# Exploring a minibinder for 5'-nucleotidase

The target is 5'-nucleotidase from Eubacteriales.

Target sequence: MHFLIVNDDGINSPFLPILTQAVKRAGHRVTVCVPATQQSAKAHAFSIEQPILAEKREVPDADEAWAIFGTPVDSCRIGAMNLAPDADAVISGINLGYNVGMSVYVSGTVGAAREATFLRKPGIAVSAEKQTPHDTLAYLSDWAVEMAEKLVTRGAPELTVCNLNAPPIPRAELKSQVLCPLNRAGYRDSYEQRISPRKQTYFWLSPMKQDPPLPGSDQAYLDAGHPTCTFLTIDGQSQEEFADWLK

Starting minibinder: GIEPYVIVPAYIDPLQQAVLDEAARALARIPRQANGDGLLNLRIVRQPPVDGYDPREASGLSEAERARRMRERFQEIIRMVEQRVAEERRRRQ

Here is the predicted structure of the unmutated complex.
Amino acid sequence: MHFLIVNDDGINSPFLPILTQAVKRAGHRVTVCVPATQQSAKAHAFSIEQPILAEKREVPDADEAWAIFGTPVDSCRIGAMNLAPDADAVISGINLGYNVGMSVYVSGTVGAAREATFLRKPGIAVSAEKQTPHDTLAYLSDWAVEMAEKLVTRGAPELTVCNLNAPPIPRAELKSQVLCPLNRAGYRDSYEQRISPRKQTYFWLSPMKQDPPLPGSDQAYLDAGHPTCTFLTIDGQSQEEFADWLK
Amino acid sequence: GIEPYVIVPAYIDPLQQAVLDEAARALARIPRQANGDGLLNLRIVRQPPVDGYDPREASGLSEAERARRMRERFQEIIRMVEQRVAEERRRRQ
């Protein structure tokens, strides 16, 4: 098969070669198409009606690699539409940091995988914490490739991202893979209001405090040492429970 | 040398086409050679259309505003390409 790799962290991500190697290890052709610089928290942002610069790069084990001067979604679009239109699936990652719970909705890693599904290609998002051991990153990469193969051969659900995370523990300590919903527990962000020496008001984001994860959620399973899979659909849920709002 | 691609949207209106033509002329003036060696092989490519999906439907911008934003972006791209050509020339010295 031919897989397109995109990411959020850009061409210099230390996790990019690990995922690229796993695709080649499985015997597939790989095109890398990633932002030129880190593009954190871009959600599903992309460039509307604007030209985009793309440049060839060298990435170990990649058959082709490109730096895109745009967002992760721009990288997915250019990769799937111009640079690798015959790609069978898009694998977005490995992201430096989890994409779980509400954070999936602000993630450029997840956003790029979702754009792949809008372009009618299977989209897989793959994330792990920065400190994750190499053997676990290799395992997670092999799992992402396996899921991509299954989605291609069995037929992917429409408009549905396969979202994978692995905990930052050695491979030998990993528990079983788990299918689970997103964590819905909230967290408390705040801004500290400050006054500059020039008497200007500004705000500084205070450290986030997260409530305990809900049992059975992606975050809870990751805390317990399980790799997690969550399928992210566009519609989310039935509209029946909302019927009373119109009358 | 360097081989940049300038990816242009599938759907552009006549004002945007004029901006693209202006930018293409400016990009063509950037030096391609140094001492007989290729520095730059630049390509301008159009994104293929996607059936049932037109990003212009999401923008909500006027034709003039879309053209203005495209011109600003091309000016940024031209500066980036010029900088990379200058860097490549220095690397070879």

All structures and binding outcomes described here are computed predictions, not measurements.

## 1. What does E3D do?

Prediction: Computed binding is essentially unchanged. Glu3, in the binder's first strand, only grazes target Lys56. The shorter aspartate keeps the negative charge and merely brushes target Lys56 and Trp66. The starting design remains the best design so far.

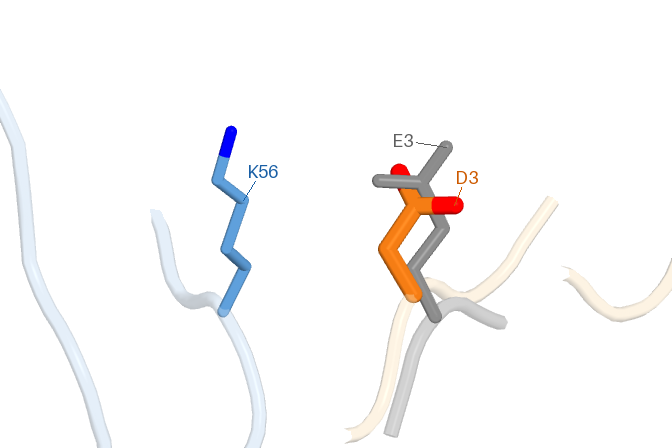
E3D beside target Lys56, with the old side chain gray, the new one orange and target residues blue. The close-ups each come from a single predicted structure, whose polar contacts are dashed; the description keeps to bonds found in a majority of the models.

## 2. How does Y5M/Q16H/Q47Y fare?

Prediction: The calculation strongly disfavors this variant, and it is dropped. Originally, binder Tyr5 forms a backbone hydrogen bond with target Ala54 and rests against target Trp66. Binder Gln16 hydrogen-bonds to target Glu49, and binder Gln47 touches target Met81. The variant cannot be placed reliably on the target, and no single mutation can be blamed.

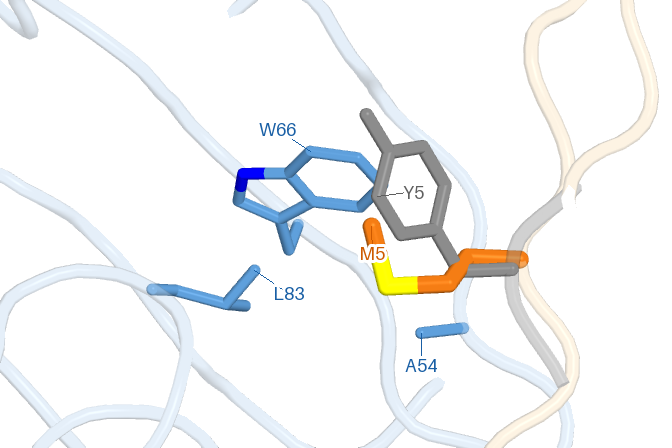
Y5M with target Ala54, Trp66 and Leu83.

## 3. What about Y5A alone?

Prediction: Computed binding drops sharply, so the starting design stays. No dependable bound structure emerges. Alanine can still make backbone hydrogen bonds, but it lacks the ring that lies against target Trp66. That packing may matter in this particular sequence context.

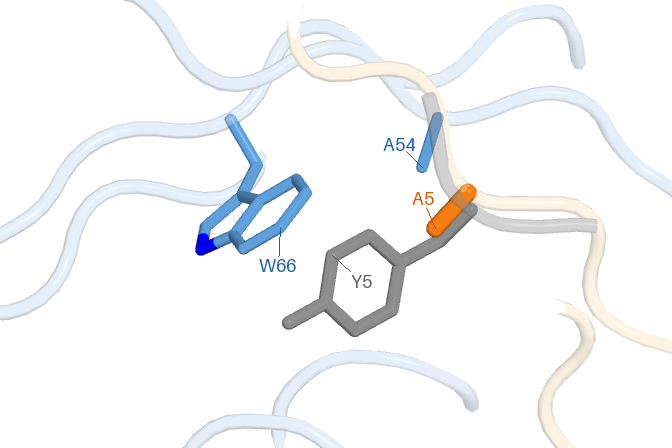
Y5A with target Ala54 and Trp66.

## 4. What comes of I7L/R66E/R73Y?

Prediction: This variant is far inferior by the score and is set aside. In the starting design, binder Ile7 pairs with the backbone of target Ile52 and touches target Ile78. Binder Arg66 forms a salt bridge with target Glu49, while binder Arg73 hydrogen-bonds to the target backbone at Pro51 and Phe69.

Reversing the charge beside Glu49 could cause repulsion, but the variant's placement is uncertain and the mutations' effects cannot be separated.

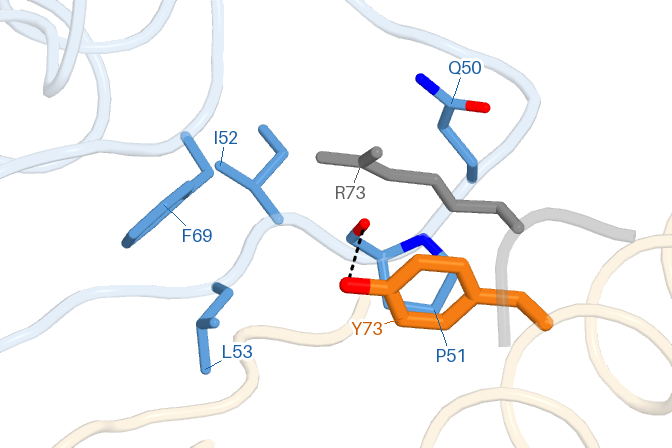
R73Y with target Gln50, Pro51, Ile52, Leu53 and Phe69.

## 5. How does R73W compare?

Prediction: Predicted binding is much weaker, and Arg73 stays. From the binder's third helix, this flexible arginine lies along target Gln50 and Pro51 while donating hydrogen bonds to the target backbone. Tryptophan yields no trustworthy complex, perhaps because its broad, rigid ring fits poorly in that space.

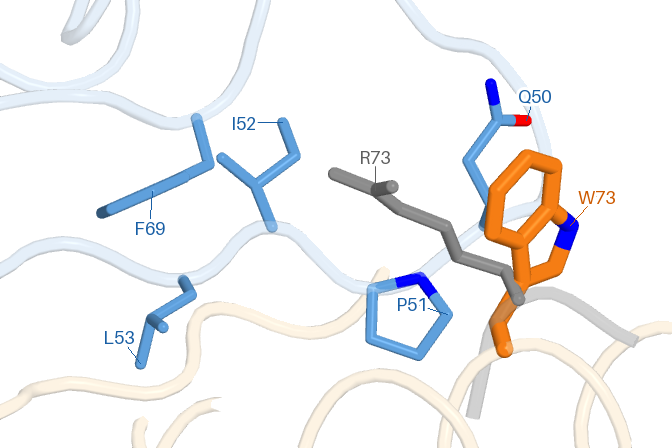
R73W with target Gln50, Pro51, Ile52, Leu53 and Phe69.

## 6. What happens with Y5A/V50R/R84M?

Prediction: Computed binding goes up, making this the best design so far. Binder Ala5 keeps the backbone bond to target Ala54 but loses the packing against Trp66. In a binder loop, Arg50 retains valine's contact with target Met81, loses target Leu119 and sits near the like-charged target Arg77.

Binder Arg84 has a salt bridge to target Glu55 but lies close to target Arg57. Methionine removes both charge interactions and settles against target Leu53, Glu55 and Phe69, plausibly suiting this largely hydrophobic patch.

Elsewhere, binder Gln16 and Arg56 lose contacts with target Glu49. Arg56 instead meets target Phe46 and forms a salt bridge with target Glu115, though it also nears Arg77. Since Y5A alone is strongly disfavored, one or both accompanying mutations appear to compensate.

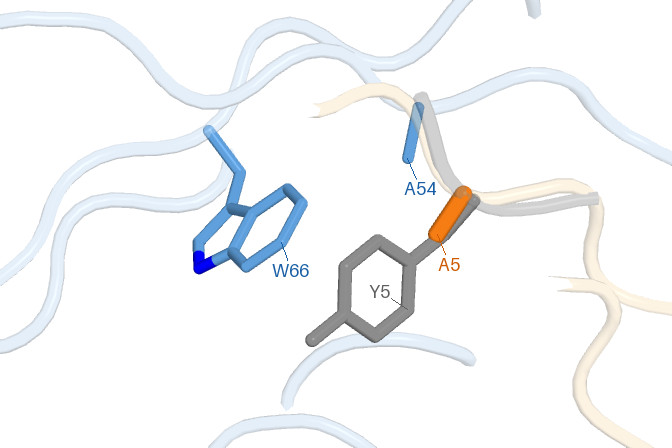
Y5A with target Ala54 and Trp66.

## 7. What is the effect of P4L?

Prediction: The calculation favors it, and P4L joins Y5A/V50R/R84M in the best design so far. Binder Pro4 only skims the target strand, whereas leucine packs against target Leu53 and Glu55. Replacing proline also frees the backbone, which may improve strand pairing.

Consistent with that, binder Glu3 gains a backbone hydrogen bond with target Lys56, and binder Ala5 reaches target Trp66. The backbone of binder Arg46 also bonds to target Asn82, while binder Met84 loses touch with Glu55.

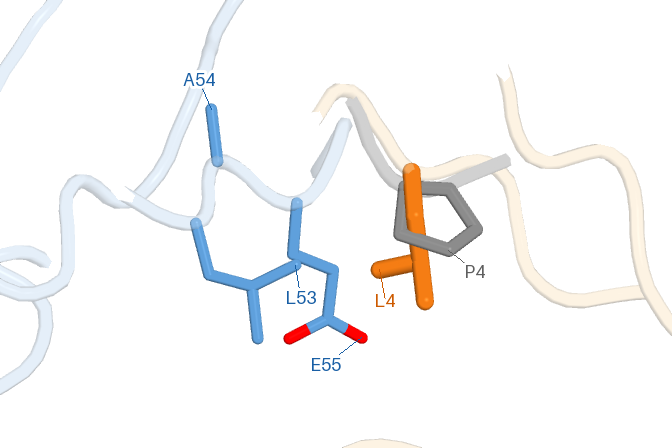
P4L with target Leu53, Ala54 and Glu55.

## 8. Where does I2N lead?

Prediction: Predicted binding is weaker, so binder Ile2 stays. Isoleucine has only a glancing contact with target Glu55, and asparagine makes no lasting contact. Binder Gly1 gains a backbone bond with target Lys56 and binder Glu3 meets target Trp66, but the bond between binder Arg46 and target Asn82 disappears. These mixed changes do not clearly explain the decline.

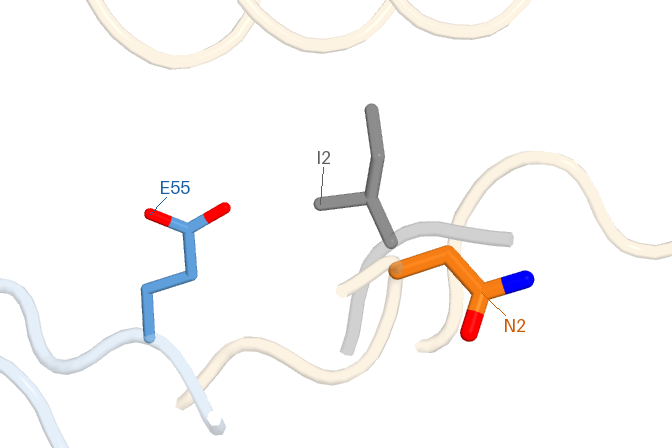
I2N with target Glu55.

## 9. How does V6E perform?

Prediction: It is inferior by the score and is not kept. Binder Val6 lightly touches target Pro51, Ile52 and Leu53, while glutamate adds a hydrogen bond to the Ile52 backbone. The cost of placing a charge beside these nonpolar residues may outweigh that bond.

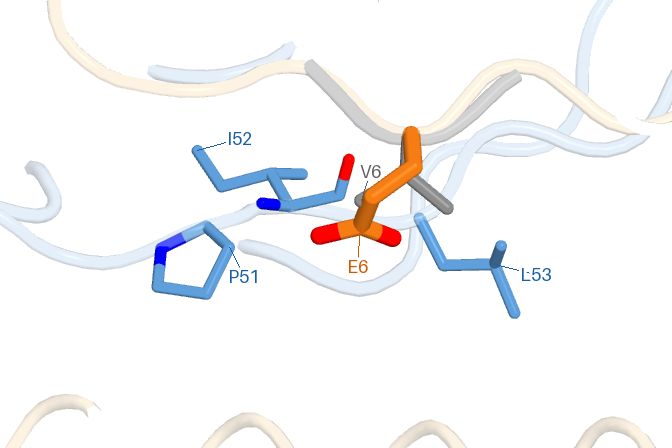
V6E with target Pro51, Ile52 and Leu53.

## 10. What does E3D do in the current design?

Prediction: Computed binding holds level, and binder Glu3 stays. Aspartate preserves the backbone bond and packing with target Lys56 but loses the salt bridge that glutamate now makes to it. Binder Arg50 also picks up target Leu119. The salt bridge therefore seems dispensable.

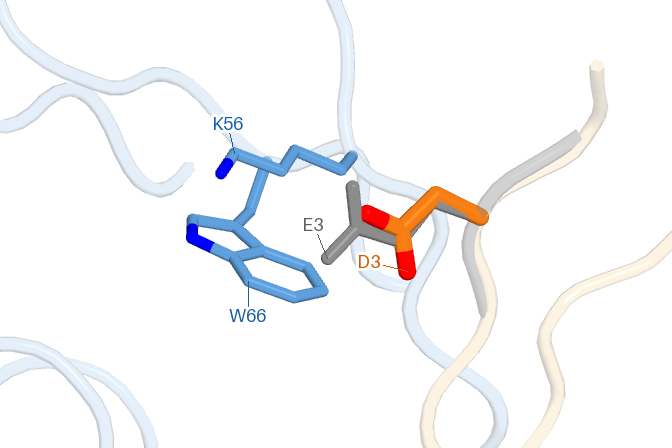
E3D with target Lys56 and Trp66.

## 11. What follows from P9H/R50Q/M80Y?

Prediction: Computed binding goes down, and the variant is discarded. Binder Pro9 rests against target loop residues Glu49 and Gln50. Histidine extends that packing to target Ile48 and hydrogen-bonds to the target backbone at Ser47, Glu49 and Gln50. Binder Gln50 touches target Met81 and removes the like charge near target Arg77.

Binder Tyr80, like methionine, covers target Leu53 and Phe69. Meanwhile, binder Met84 shifts from target Phe69 to Glu55, and binder Val45 meets target Asn82. The contacts look plausible and do not reveal which mutation is costly.

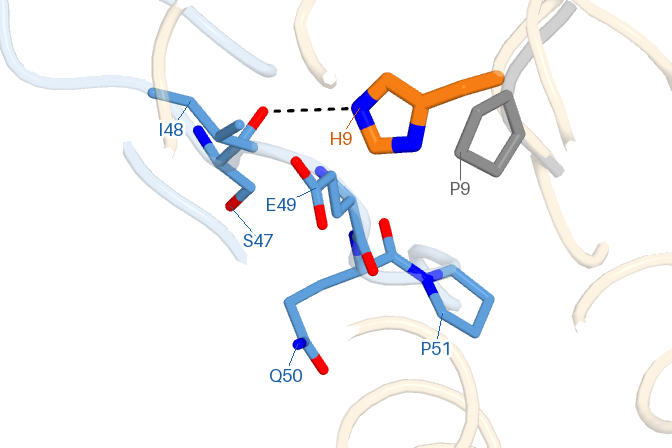
P9H with target Ser47, Ile48, Glu49, Gln50 and Pro51.

## 12. How does P55Y fare?

Prediction: The calculation shows no clear preference, so proline stays. Pro55, in the binder's second helix, hardly reaches target Ile48 and Glu49. Tyrosine lays its ring against target Phe46 and Ile48, but this extra packing apparently adds little.

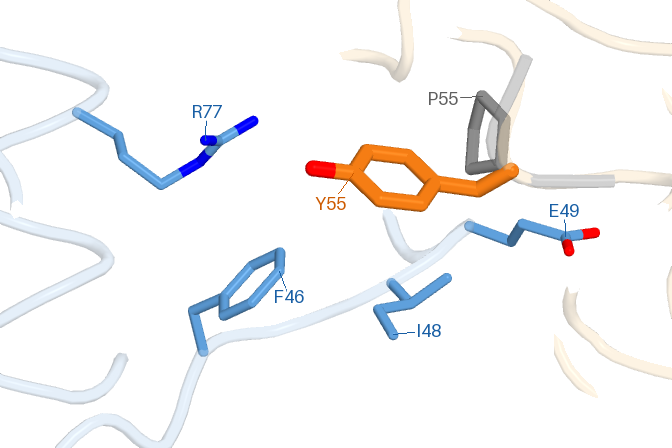
P55Y with target Phe46, Ile48, Glu49 and Arg77.

## 13. What about R69S?

Prediction: Predicted binding is about the same, and the mutation is not adopted. Binder Arg69 only brushes target Gln50, whereas serine hydrogen-bonds to it. Such a bond may bring little net gain when it replaces bonds to water.

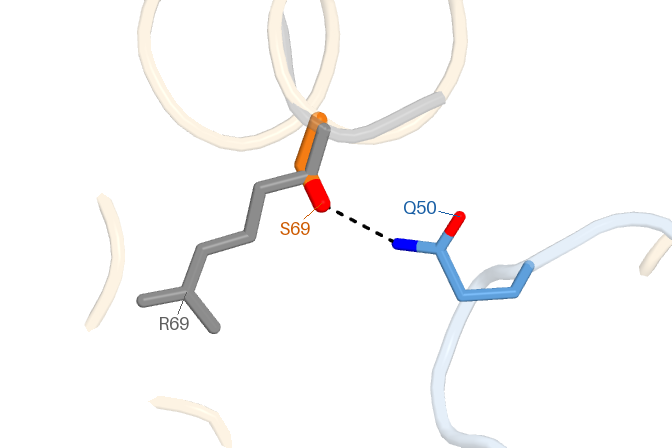
R69S with target Gln50.

## 14. What happens with I7K?

Prediction: The calculation heavily disfavors it, and binder Ile7 stays. Isoleucine combines backbone pairing to target Ile52 with hydrophobic packing against target Ile78. With lysine, no reliable binding arrangement is found, probably because this nonpolar site is a costly place to bury a charge.

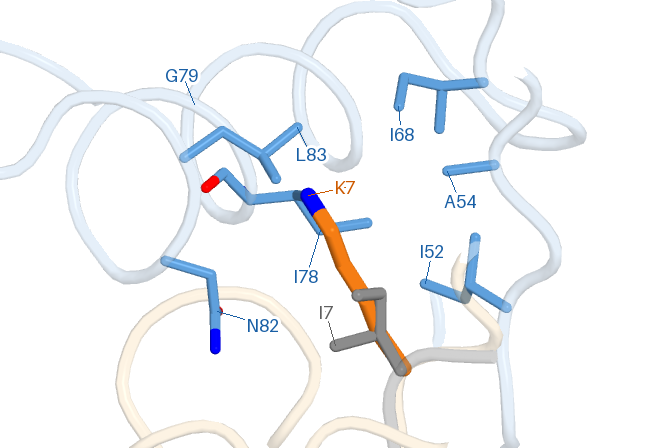
I7K overlaid on the earlier design's pose, with target residues including Ile52, Ile68, Ile78 and Leu83.

## 15. How does I7V/Q16R/R73S compare?

Prediction: It is comparable by the score and is not carried forward. Binder Val7 preserves the contacts with target Ile52 and Ile78. Binder Arg16 turns a faint contact with target Glu49 into a salt bridge. Binder Ser73 loses arginine's bonds to the target backbone, but still touches target Pro51 and hydrogen-bonds to target Gln50. Gains and losses may cancel; in this combination, at least, Arg73 is replaceable.

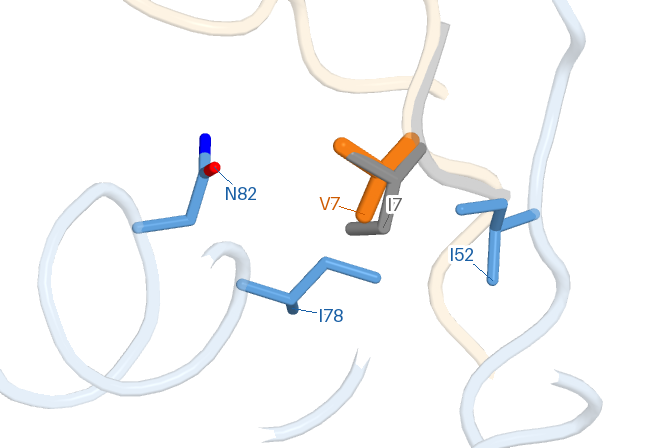
I7V with target Ile52, Ile78 and Asn82.

## 16. What is the effect of P48T?

Prediction: Computed binding scarcely moves, so binder Pro48 stays. Threonine keeps proline's packing against target Met81 and adds hydrogen bonds to that residue's backbone and to target Asn82. Binder Arg50 also bonds to the backbone of target Phe118. Losing proline's rigidity in this loop might offset the additions.

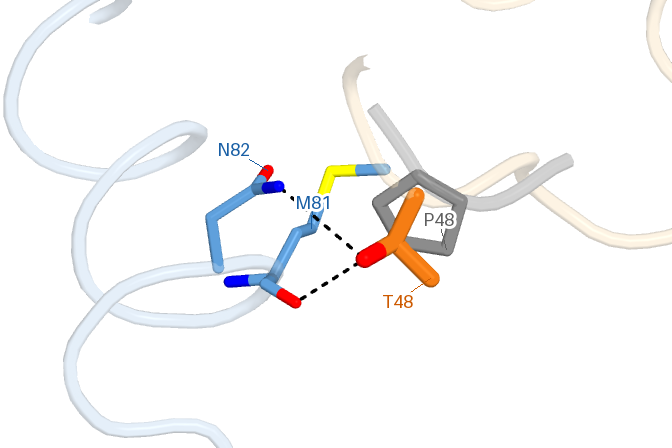
P48T with target Met81 and Asn82.

## What does this target want from a binder?

The best design overall is variant 7, carrying P4L/Y5A/V50R/R84M. Its predicted binding is much stronger than the starting design's, and its interface is modelled with confidence.

Final sequence: GIELAVIVPAYIDPLQQAVLDEAARALARIPRQANGDGLLNLRIVRQPPRDGYDPREASGLSEAERARRMRERFQEIIRMVEQMVAEERRRRQ

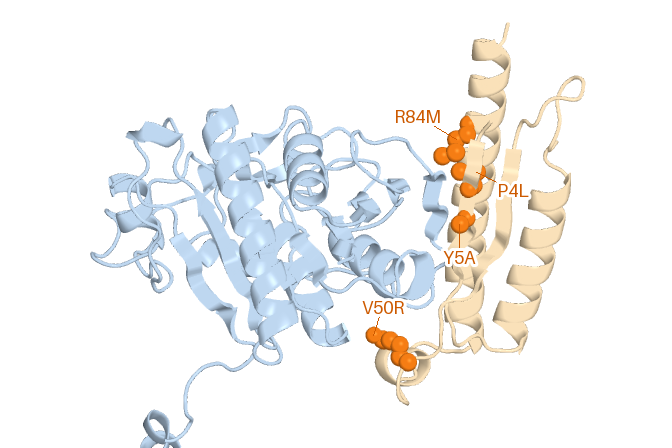
The final complex, with the target pale blue, the binder pale orange and side chains that differ from the start as orange spheres.

The predictions favor a binder strand whose positions 3, 5 and 7 pair with the backbone of target Lys56, Ala54 and Ile52. Along it, they prefer leucine over proline at 4 and nonpolar side chains at 2, 6 and 7. Either acidic residue suits position 3, while alanine at 5 is favored only alongside V50R/R84M.

The binder's third helix supplies a hydrophobic face, with Met70, Phe74, Ile77, Met80, Val81 and Met84 covering target Pro51, Leu53 and Phe69. Beside it, binder Arg66 pairs with target Glu49, and binder Arg73 bonds to the target backbone.

The calculations argue against lysine at binder position 7, glutamate at 6, asparagine at 2 and bulky aromatics at 73. Extra contacts at 48, 55 and 69 bring no clear predicted benefit, so strand pairing and well-fitted hydrophobic packing appear to deserve priority.